Student: The target is thioredoxin from Moritella: MNKDIFNVTDASFAQDVLESDVPVVVEFWAEWCEPCKLTGLNLVEAAGEYAGKIKVAKLDIGDNVSTQNKFDVRGVPTLMLFKKGKVEATSVGAMSKMKIFSFIDSAI

The starting binder is a nanobody, numbered sequentially along its chain: QVQLQESGGGLVQPGGSLRLSCAASGSTFVLDVMGWYRQAPGKQREQVATIFIDGTAGYADSVKGRFTISRDNAKNTVYLQMNSLKPEDTAVYYCNAYRRVSTRFDLVSWGQGTQVTVSS

The two are predicted to dock like this:
């Protein structure tokens, strides 16, 4: 578990992401997905850099198939930025720290 | 379209064994990751085991030591050997597959499911 990043599930997604007062960046990931691990490490730095401005969460698609289907997440890793209950931006594939910062900056 | 078909499910007593198979058809490429999932009544679908094309496998804690995933790459077929079965293993078992595209893995397809029932 990465510090400053919280896990979300099918059961908690609405409350923790869709109803959030601040934008939430969600990484859709899988344990077997090696590129997901690098993206997750870079997200830890984003959580610190944007503290108070966004929240950063992870959703394991292995155990949360309903949410994966609801947002049509067909690839891992996928980052989605949620703002006021809506998807503001989506990026598919591994992301460097610099690309994550640009992704967040362009959507908030 | 790639189609996945599970087989080998059935009714078995606790402590028994079953072997599931999932054959992919319609694919012109080898599937990079194949996996088994299960969904018990009233529960969410959960990952059971995954296997890469090179044979590297991972398992959920609840099945480690009892289940073995394997694959035949020439046939695009994945297997799940289930030993020491327990009532909590009762579920519909699904297979899926992912293909690698650059820095990501894309879901190719899900199977239709096969019922496994463990009951005395």
């Amino acid at each position: 578990m990465n510090k400053d990043i919280f896990n979300v599930t099918d059961a908690s997604f609405a409350q923790d992401v869709l109803e959030s007062d601040v934008p939430v960046v969600v990484e859709f990931w899988a344990e077997w997905c090696e590129p997901c691990k690098l993206t997750g490490l870079n997200l830890v730095e984003a959580a610190g850099e944007y503290a108070g401005k966004i929240k950063v969460a992870k959703l394991d698609i292995g155990d949360n198939v309903s949410t994966q289907n609801k947002f049509d997440v067909r690839g891992v890793p996928t980052l989605m930025l949620f703002k006021k209950g809506k998807v503001e931006a989506t990026s598919v594939g591994a992301m460097s720290k610099m690309k994550i910062f640009s992704f967040i900056d362009s959507a908030i | 379209q790639v189609q996945l078909q599970e087989s080998g499910g059935g009714l078995v007593q606790p402590g028994g064994s079953l072997r599931l198979s999932c054959a992919a058809s319609g694919s012109t490429f080898v599937l990079d990751v194949m996996g088994w999932y299960r969904q018990a009544p009233g529960k969410q679908r959960e990952q059971v085991a995954t296997i890469f094309i090179d044979g590297t496998a991972g398992y959920a804690d609840s099945v480690k030591g009892r289940f073995t995933i394997s694959r035949d790459n020439a046939k695009n077929t994945v297997y799940l050997q289930m030993n020491s079965l327990k009532p909590e293993d009762t579920a519909v078992y699904y297979c899926n597959a992912y293909r690698r595209v650059s820095t990501r893995f894309d879901l190719v397809s899900w199977g239709q499911g096969t019922q496994v029932t463990v009951s005395s």

Tutor: All structures and binding effects here are computed predictions, not experimental findings.

Student: Does R104K with D106K make the binder stick better?

Tutor: No, predicted binding is far worse. Lys104 meets target Val92 as the arginine does, and position 106 still only grazes target Arg74 and Gly75. The contacts don't explain the loss. Turning a negative charge positive near Arg74 may be unfavorable, but the two changes come together. The starting design remains our reference.

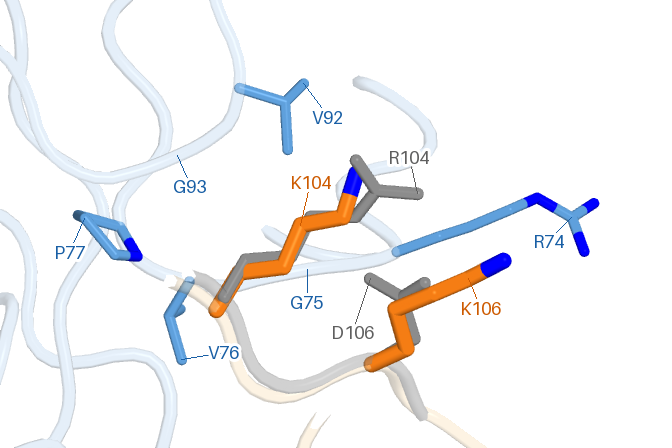
R104K and D106K near target Arg74, Gly75 and Val92, with old side chains gray, new ones orange and target residues blue. Each close-up shows one of several predicted models, with close polar atoms joined by dashes; the discussion ignores those that don't recur across predictions.

Student: I'm thinking about T50I with Y98W. Worth it?

Tutor: Probably, yes: a gain in binding is predicted. Binder position 50 stays against target Trp32. Trp98 keeps the tyrosine's contacts with target Trp32 and Ile61 but gives up its hydrogen bond to Gln68, while binder Tyr37 and Trp110 lose their contacts. More nonpolar surface around Trp32 may outweigh those losses, though neither change can take sole credit. Both enter the reference.

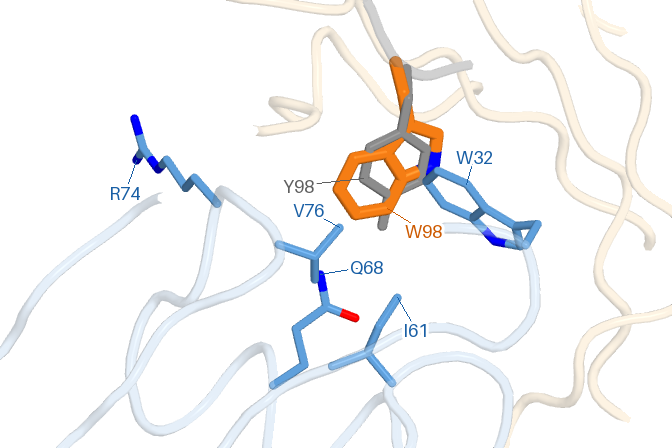
Y98W beside target Trp32, Ile61 and Gln68.

Student: Is the W98E version a better binder than this reference?

Tutor: No, it's predicted to be much poorer, and it has no reliable placement on the target. The binder loses a broad ring that lies against target Trp32 and Ile61, and a charged carboxylate probably suits that nonpolar patch badly. Trp98 stays.

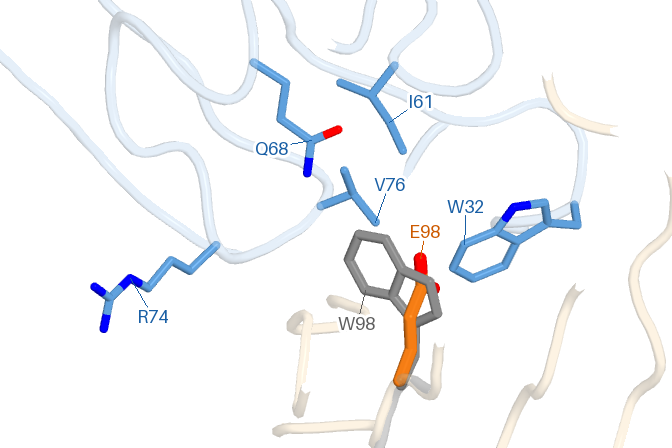
W98E laid onto the earlier pose, near target Trp32 and Ile61.

Student: Does D106G make a better or a worse binder?

Tutor: A far worse one, by prediction, so Asp106 stays. Either residue only skims target Arg74 and Gly75, so direct contacts don't account for it. Glycine may loosen the binder's CDR3 loop, or the missing acid may cost a longer-range attraction to Arg74, which would also fit the Lys106 design.

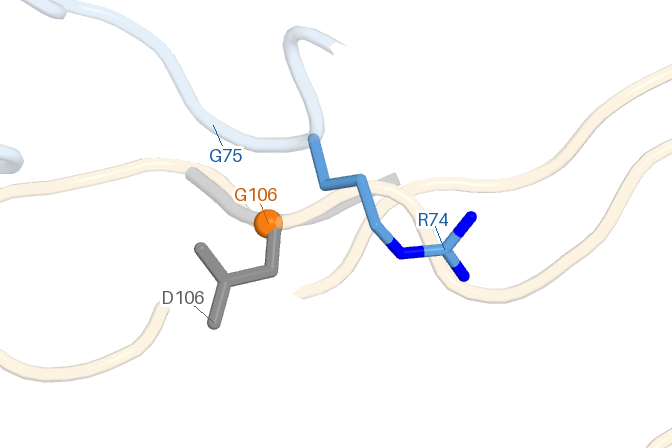
D106G beside target Arg74 and Gly75.

Student: Does V33M damage binding?

Tutor: It doesn't; predicted binding is about the same. In the binder's CDR1, methionine rests against target Trp32 as valine does. Binder Trp110 regains contact with target Val65, without an evident benefit. The reference keeps Val33.

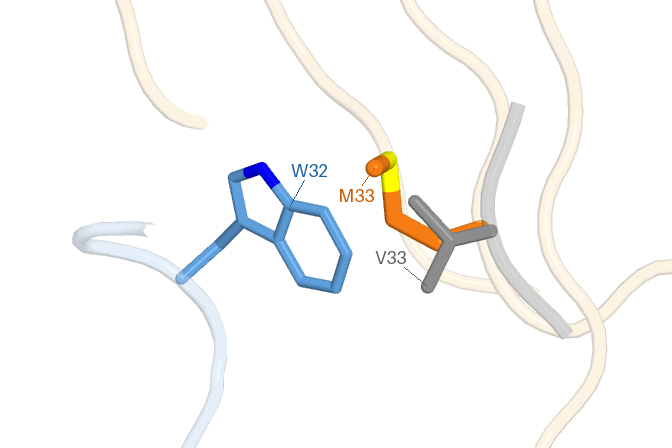
V33M beside target Trp32.

Student: How would R104N, F105W and L107Y change engagement with the target?

Tutor: They are expected to weaken it greatly, and no dependable bound structure emerges. In the reference, binder Phe105 nestles against target Trp32, Cys33 and Pro35, and the backbones of binder Phe105 and Leu107 hydrogen-bond to those of target Val76 and Arg74. Tryptophan may be too bulky there, but replacing Leu107, or Arg104 beside target Val92, could also matter. None is kept.

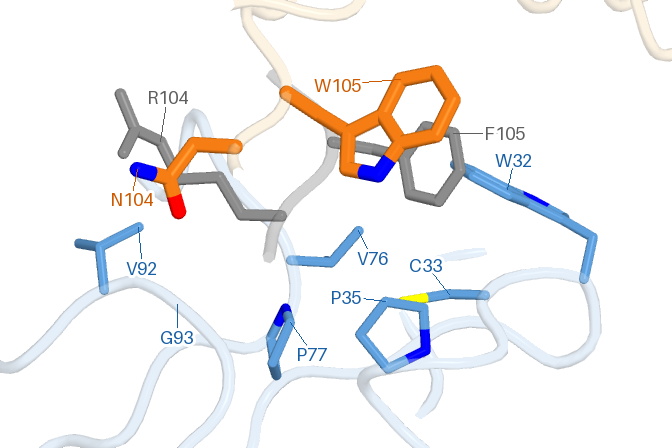
F105W and R104N laid onto the earlier pose, near target Trp32, Pro35 and Val92.

Student: Does T103D help the binder stick?

Tutor: Yes, it improves predicted binding. Asp103 keeps the backbone-to-backbone hydrogen bond with target Ala94, loses threonine's additional bond to it, and now lies against Gly93 too. Binder Gln47 also gains a backbone hydrogen bond to target Asp63. The aspartate may fit this target loop better, and it joins the reference.

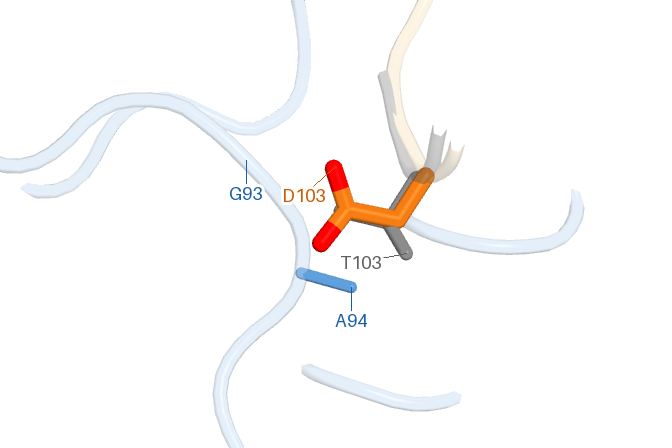
T103D beside target Gly93 and Ala94.

Student: What about F105T, D106F and L107P together? Worth it?

Tutor: Probably not; binding is predicted to fall steeply, and the binder's placement becomes uncertain. Threonine removes the ring that meets target Trp32, phenylalanine removes the acid near target Arg74, and proline has no backbone NH and could distort the pairing with Arg74. Any of these might contribute. The reference stands.

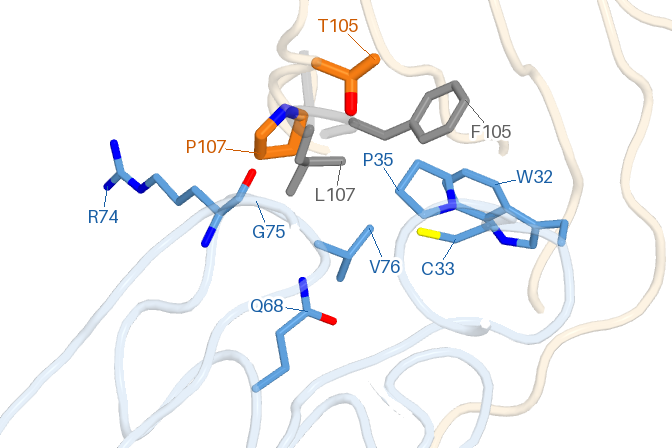
F105T and L107P laid onto the earlier pose, near target Trp32, Arg74 and Val76.

Student: Is the design with R100Y and D106E better than the reference?

Tutor: No, they're predicted to be on par, so neither change is kept. Before and after, binder position 100 only brushes target Pro35, as 106 does Arg74 and Gly75. Binder Arg104 picks up contact with target Val92. Glutamate preserves the negative charge, which fits the idea that an acid is useful at 106.

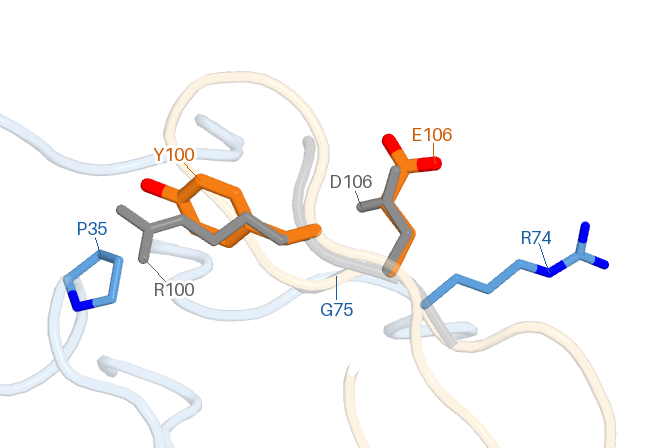
D106E and R100Y near target Pro35, Arg74 and Gly75.

Student: Do R104H, F105R and L107N give a better or a worse binder?

Tutor: A much worse one in the predictions, with no trustworthy binding position. In the reference, these binder residues lie against target Gly93, the patch around Trp32, and Arg74, respectively. Putting charged arginine into the nonpolar site of Phe105 is a plausible cause, though it isn't isolated here. All three are dropped.

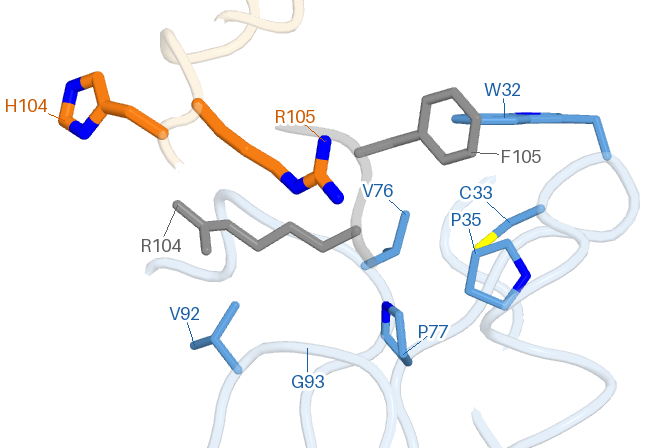
F105R and R104H laid onto the earlier pose, near target Trp32, Pro35 and Gly93.

Student: Does F52L with W98Q damage binding?

Tutor: It does; modelled binding suffers badly. Leu52 hardly reaches target Trp32, which the phenylalanine rests against, and Gln98 keeps Trp32 but loses target Ile61. Binder Gln47 also loses its bond to target Asp63, and Leu107 its packing against target Arg74. Alongside W98E, this suggests that position 98 needs a large ring, though Leu52 may share the blame. The reference is unchanged.

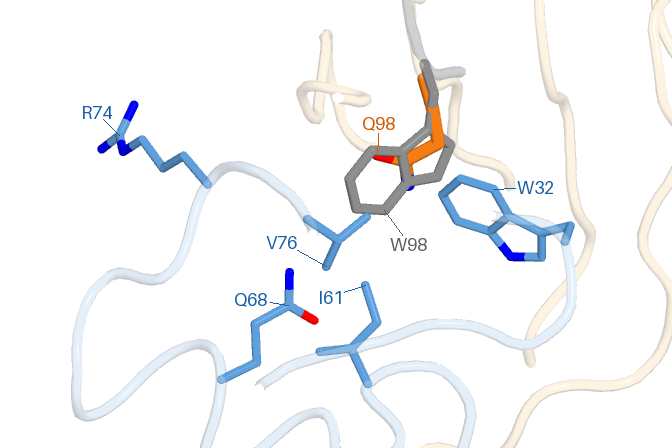
W98Q beside target Trp32, Ile61 and Gln68.

Student: How would R100N, D103E and F105P alter engagement?

Tutor: They sharply weaken predicted engagement, and the binder shifts. Its Asn100 now meets target Gly93, while Glu103 leaves target Gly93 and Ala94 for Arg74 and Gly75. Pro105 touches target Pro35, Val76 and Pro77 but loses Trp32, Cys33 and the backbone bond to Val76. Proline's lack of an aromatic ring and a backbone NH may drive the rearrangement. Nothing carries forward.

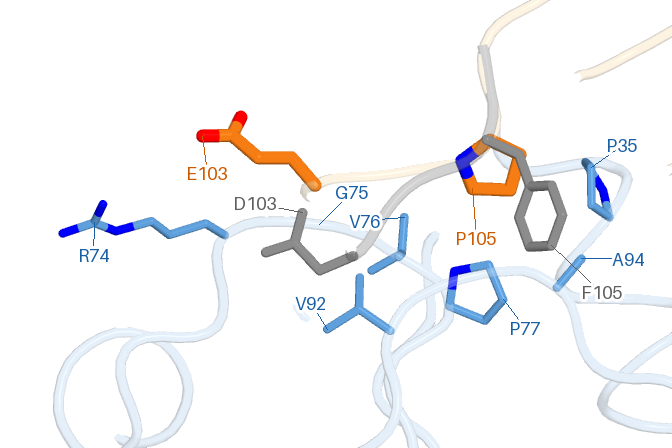
F105P and D103E, with the old binder laid onto the new pose, near target Pro35, Arg74, Val76 and Ala94.

Student: Do L31F, I50T and F52N make the binder stick better?

Tutor: Yes, computed binding improves. Binder position 31 has no stable target contact either way, the restored Thr50 still meets target Trp32, and Asn52 only grazes that ring. In the framework, Tyr37 gains target Val65, while Gln44 and Gln47 lose target Asp10 and Asp63. These contacts don't explain the gain, and no single change can claim it. All three enter the reference.

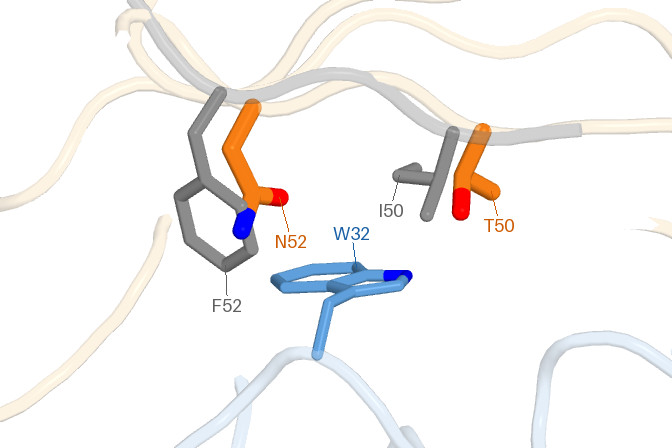
I50T and F52N beside target Trp32.

Student: Is F105K worth making?

Tutor: Probably not; a large fall in binding is predicted, with no convincing bound arrangement. This change isolates binder position 105. A flexible, charged lysine presumably cannot replace the flat ring against target Trp32, Cys33 and Pro35. Phe105 stays.

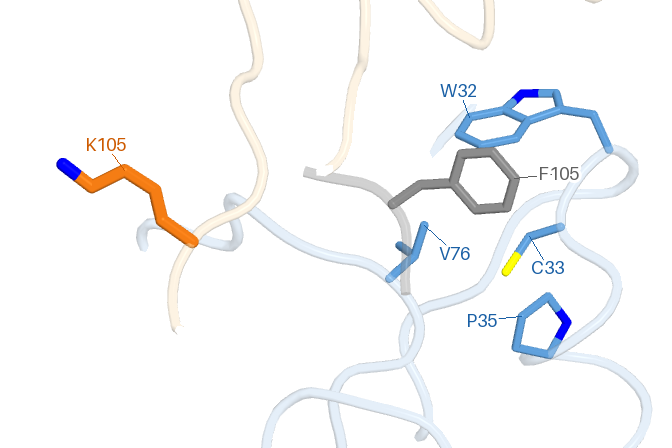
F105K laid onto the earlier pose, near target Trp32, Cys33, Pro35 and Val76.

Student: Does the D103T version beat the reference?

Tutor: No, their predicted binding is comparable. In the current reference, Asp103 simply rests against target Ala94. Threonine restores hydrogen bonding to that residue's backbone, and binder Arg104 moves from target Gly93 to Val92. Aspartate's earlier advantage therefore seems to depend on the rest of the binder. The reference keeps Asp103.

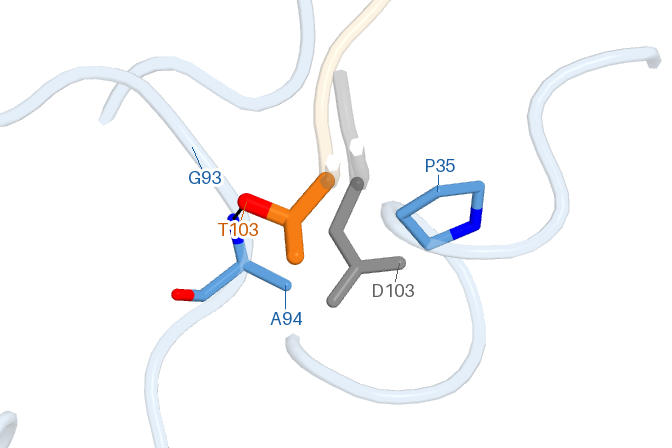
D103T beside target Gly93 and Ala94.

Student: Better or worse with R104F, F105Y and L107Y?

Tutor: Far worse, the predictions say, although the contacts survive. Phe104 lies against target Val92 as well as Gly93, both tyrosines keep their predecessors' packing and backbone bonds, and binder Tyr37 gains target Gly62. That leaves the loss unexplained. The added hydroxyl at 105 might be costly to bury, but the other changes could be responsible. The reference holds.

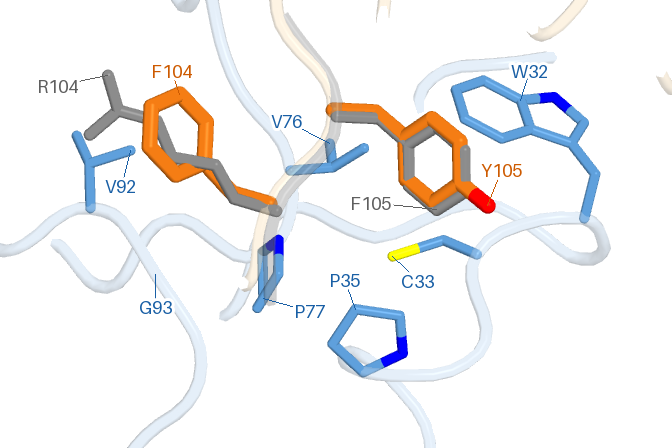
F105Y and R104F near target Trp32, Pro35, Val92 and Gly93.

Student: Does V33I harm binding?

Tutor: It doesn't; binding is expected to hold steady. Isoleucine sits against target Trp32 as valine and methionine do, so extra nonpolar bulk appears to add little here. Val33 stays.

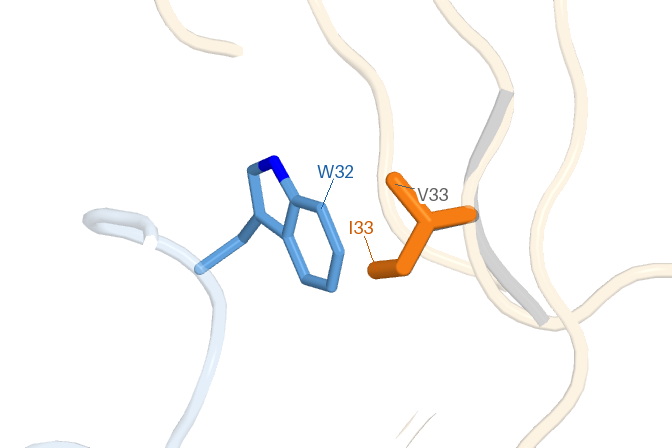
V33I beside target Trp32.

Student: Which design is best overall?

Tutor: The one carrying L31F, F52N, Y98W and T103D, with position 50 back at threonine. It is predicted to bind far better than the start, and its interface is modelled with confidence: QVQLQESGGGLVQPGGSLRLSCAASGSTFVFDVMGWYRQAPGKQREQVATINIDGTAGYADSVKGRFTISRDNAKNTVYLQMNSLKPEDTAVYYCNAWRRVSDRFDLVSWGQGTQVTVSS

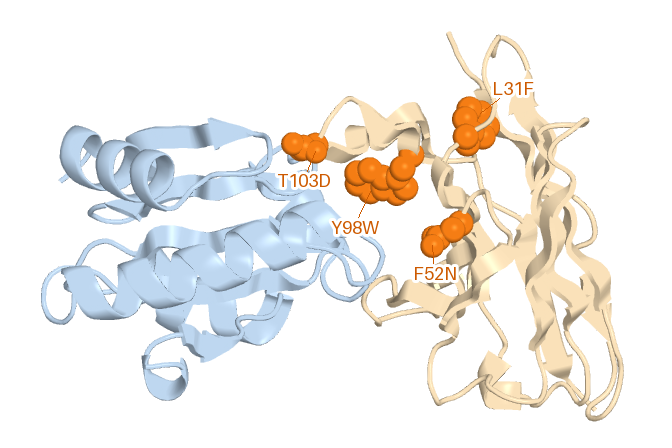
The whole final complex, with the target pale blue, the binder pale orange and side chains that differ from the start as orange spheres.

Student: So what does this target want from a binder?

Tutor: The predictions favor aromatic rings around target Trp32: binder Trp98, which also reaches target Ile61, and Phe105, which also covers target Cys33 and Pro35. Binder Val33 and Thr50 complete that cluster. A modest nonpolar side chain suffices at 33, and a ring at 52 is dispensable in the final setting.

They also favor a CDR3 backbone that pairs with target Val76 and Arg74 through binder Phe105 and Leu107, with an acid between them at 106 despite its slight contact. Aspartate or threonine at 103 suits target Ala94, and Arg104 lies beside target Gly93. From the framework, Gln47 bonds to target Gly62, while Tyr37, Arg45 and Trp110 gather around target Val65.

The predictions argue against glutamate or glutamine at 98, a charge or proline at 105, and losing the acid at 106. Every design that replaces Phe105 fares far worse, even with another aromatic ring, though only lysine is tried there alone.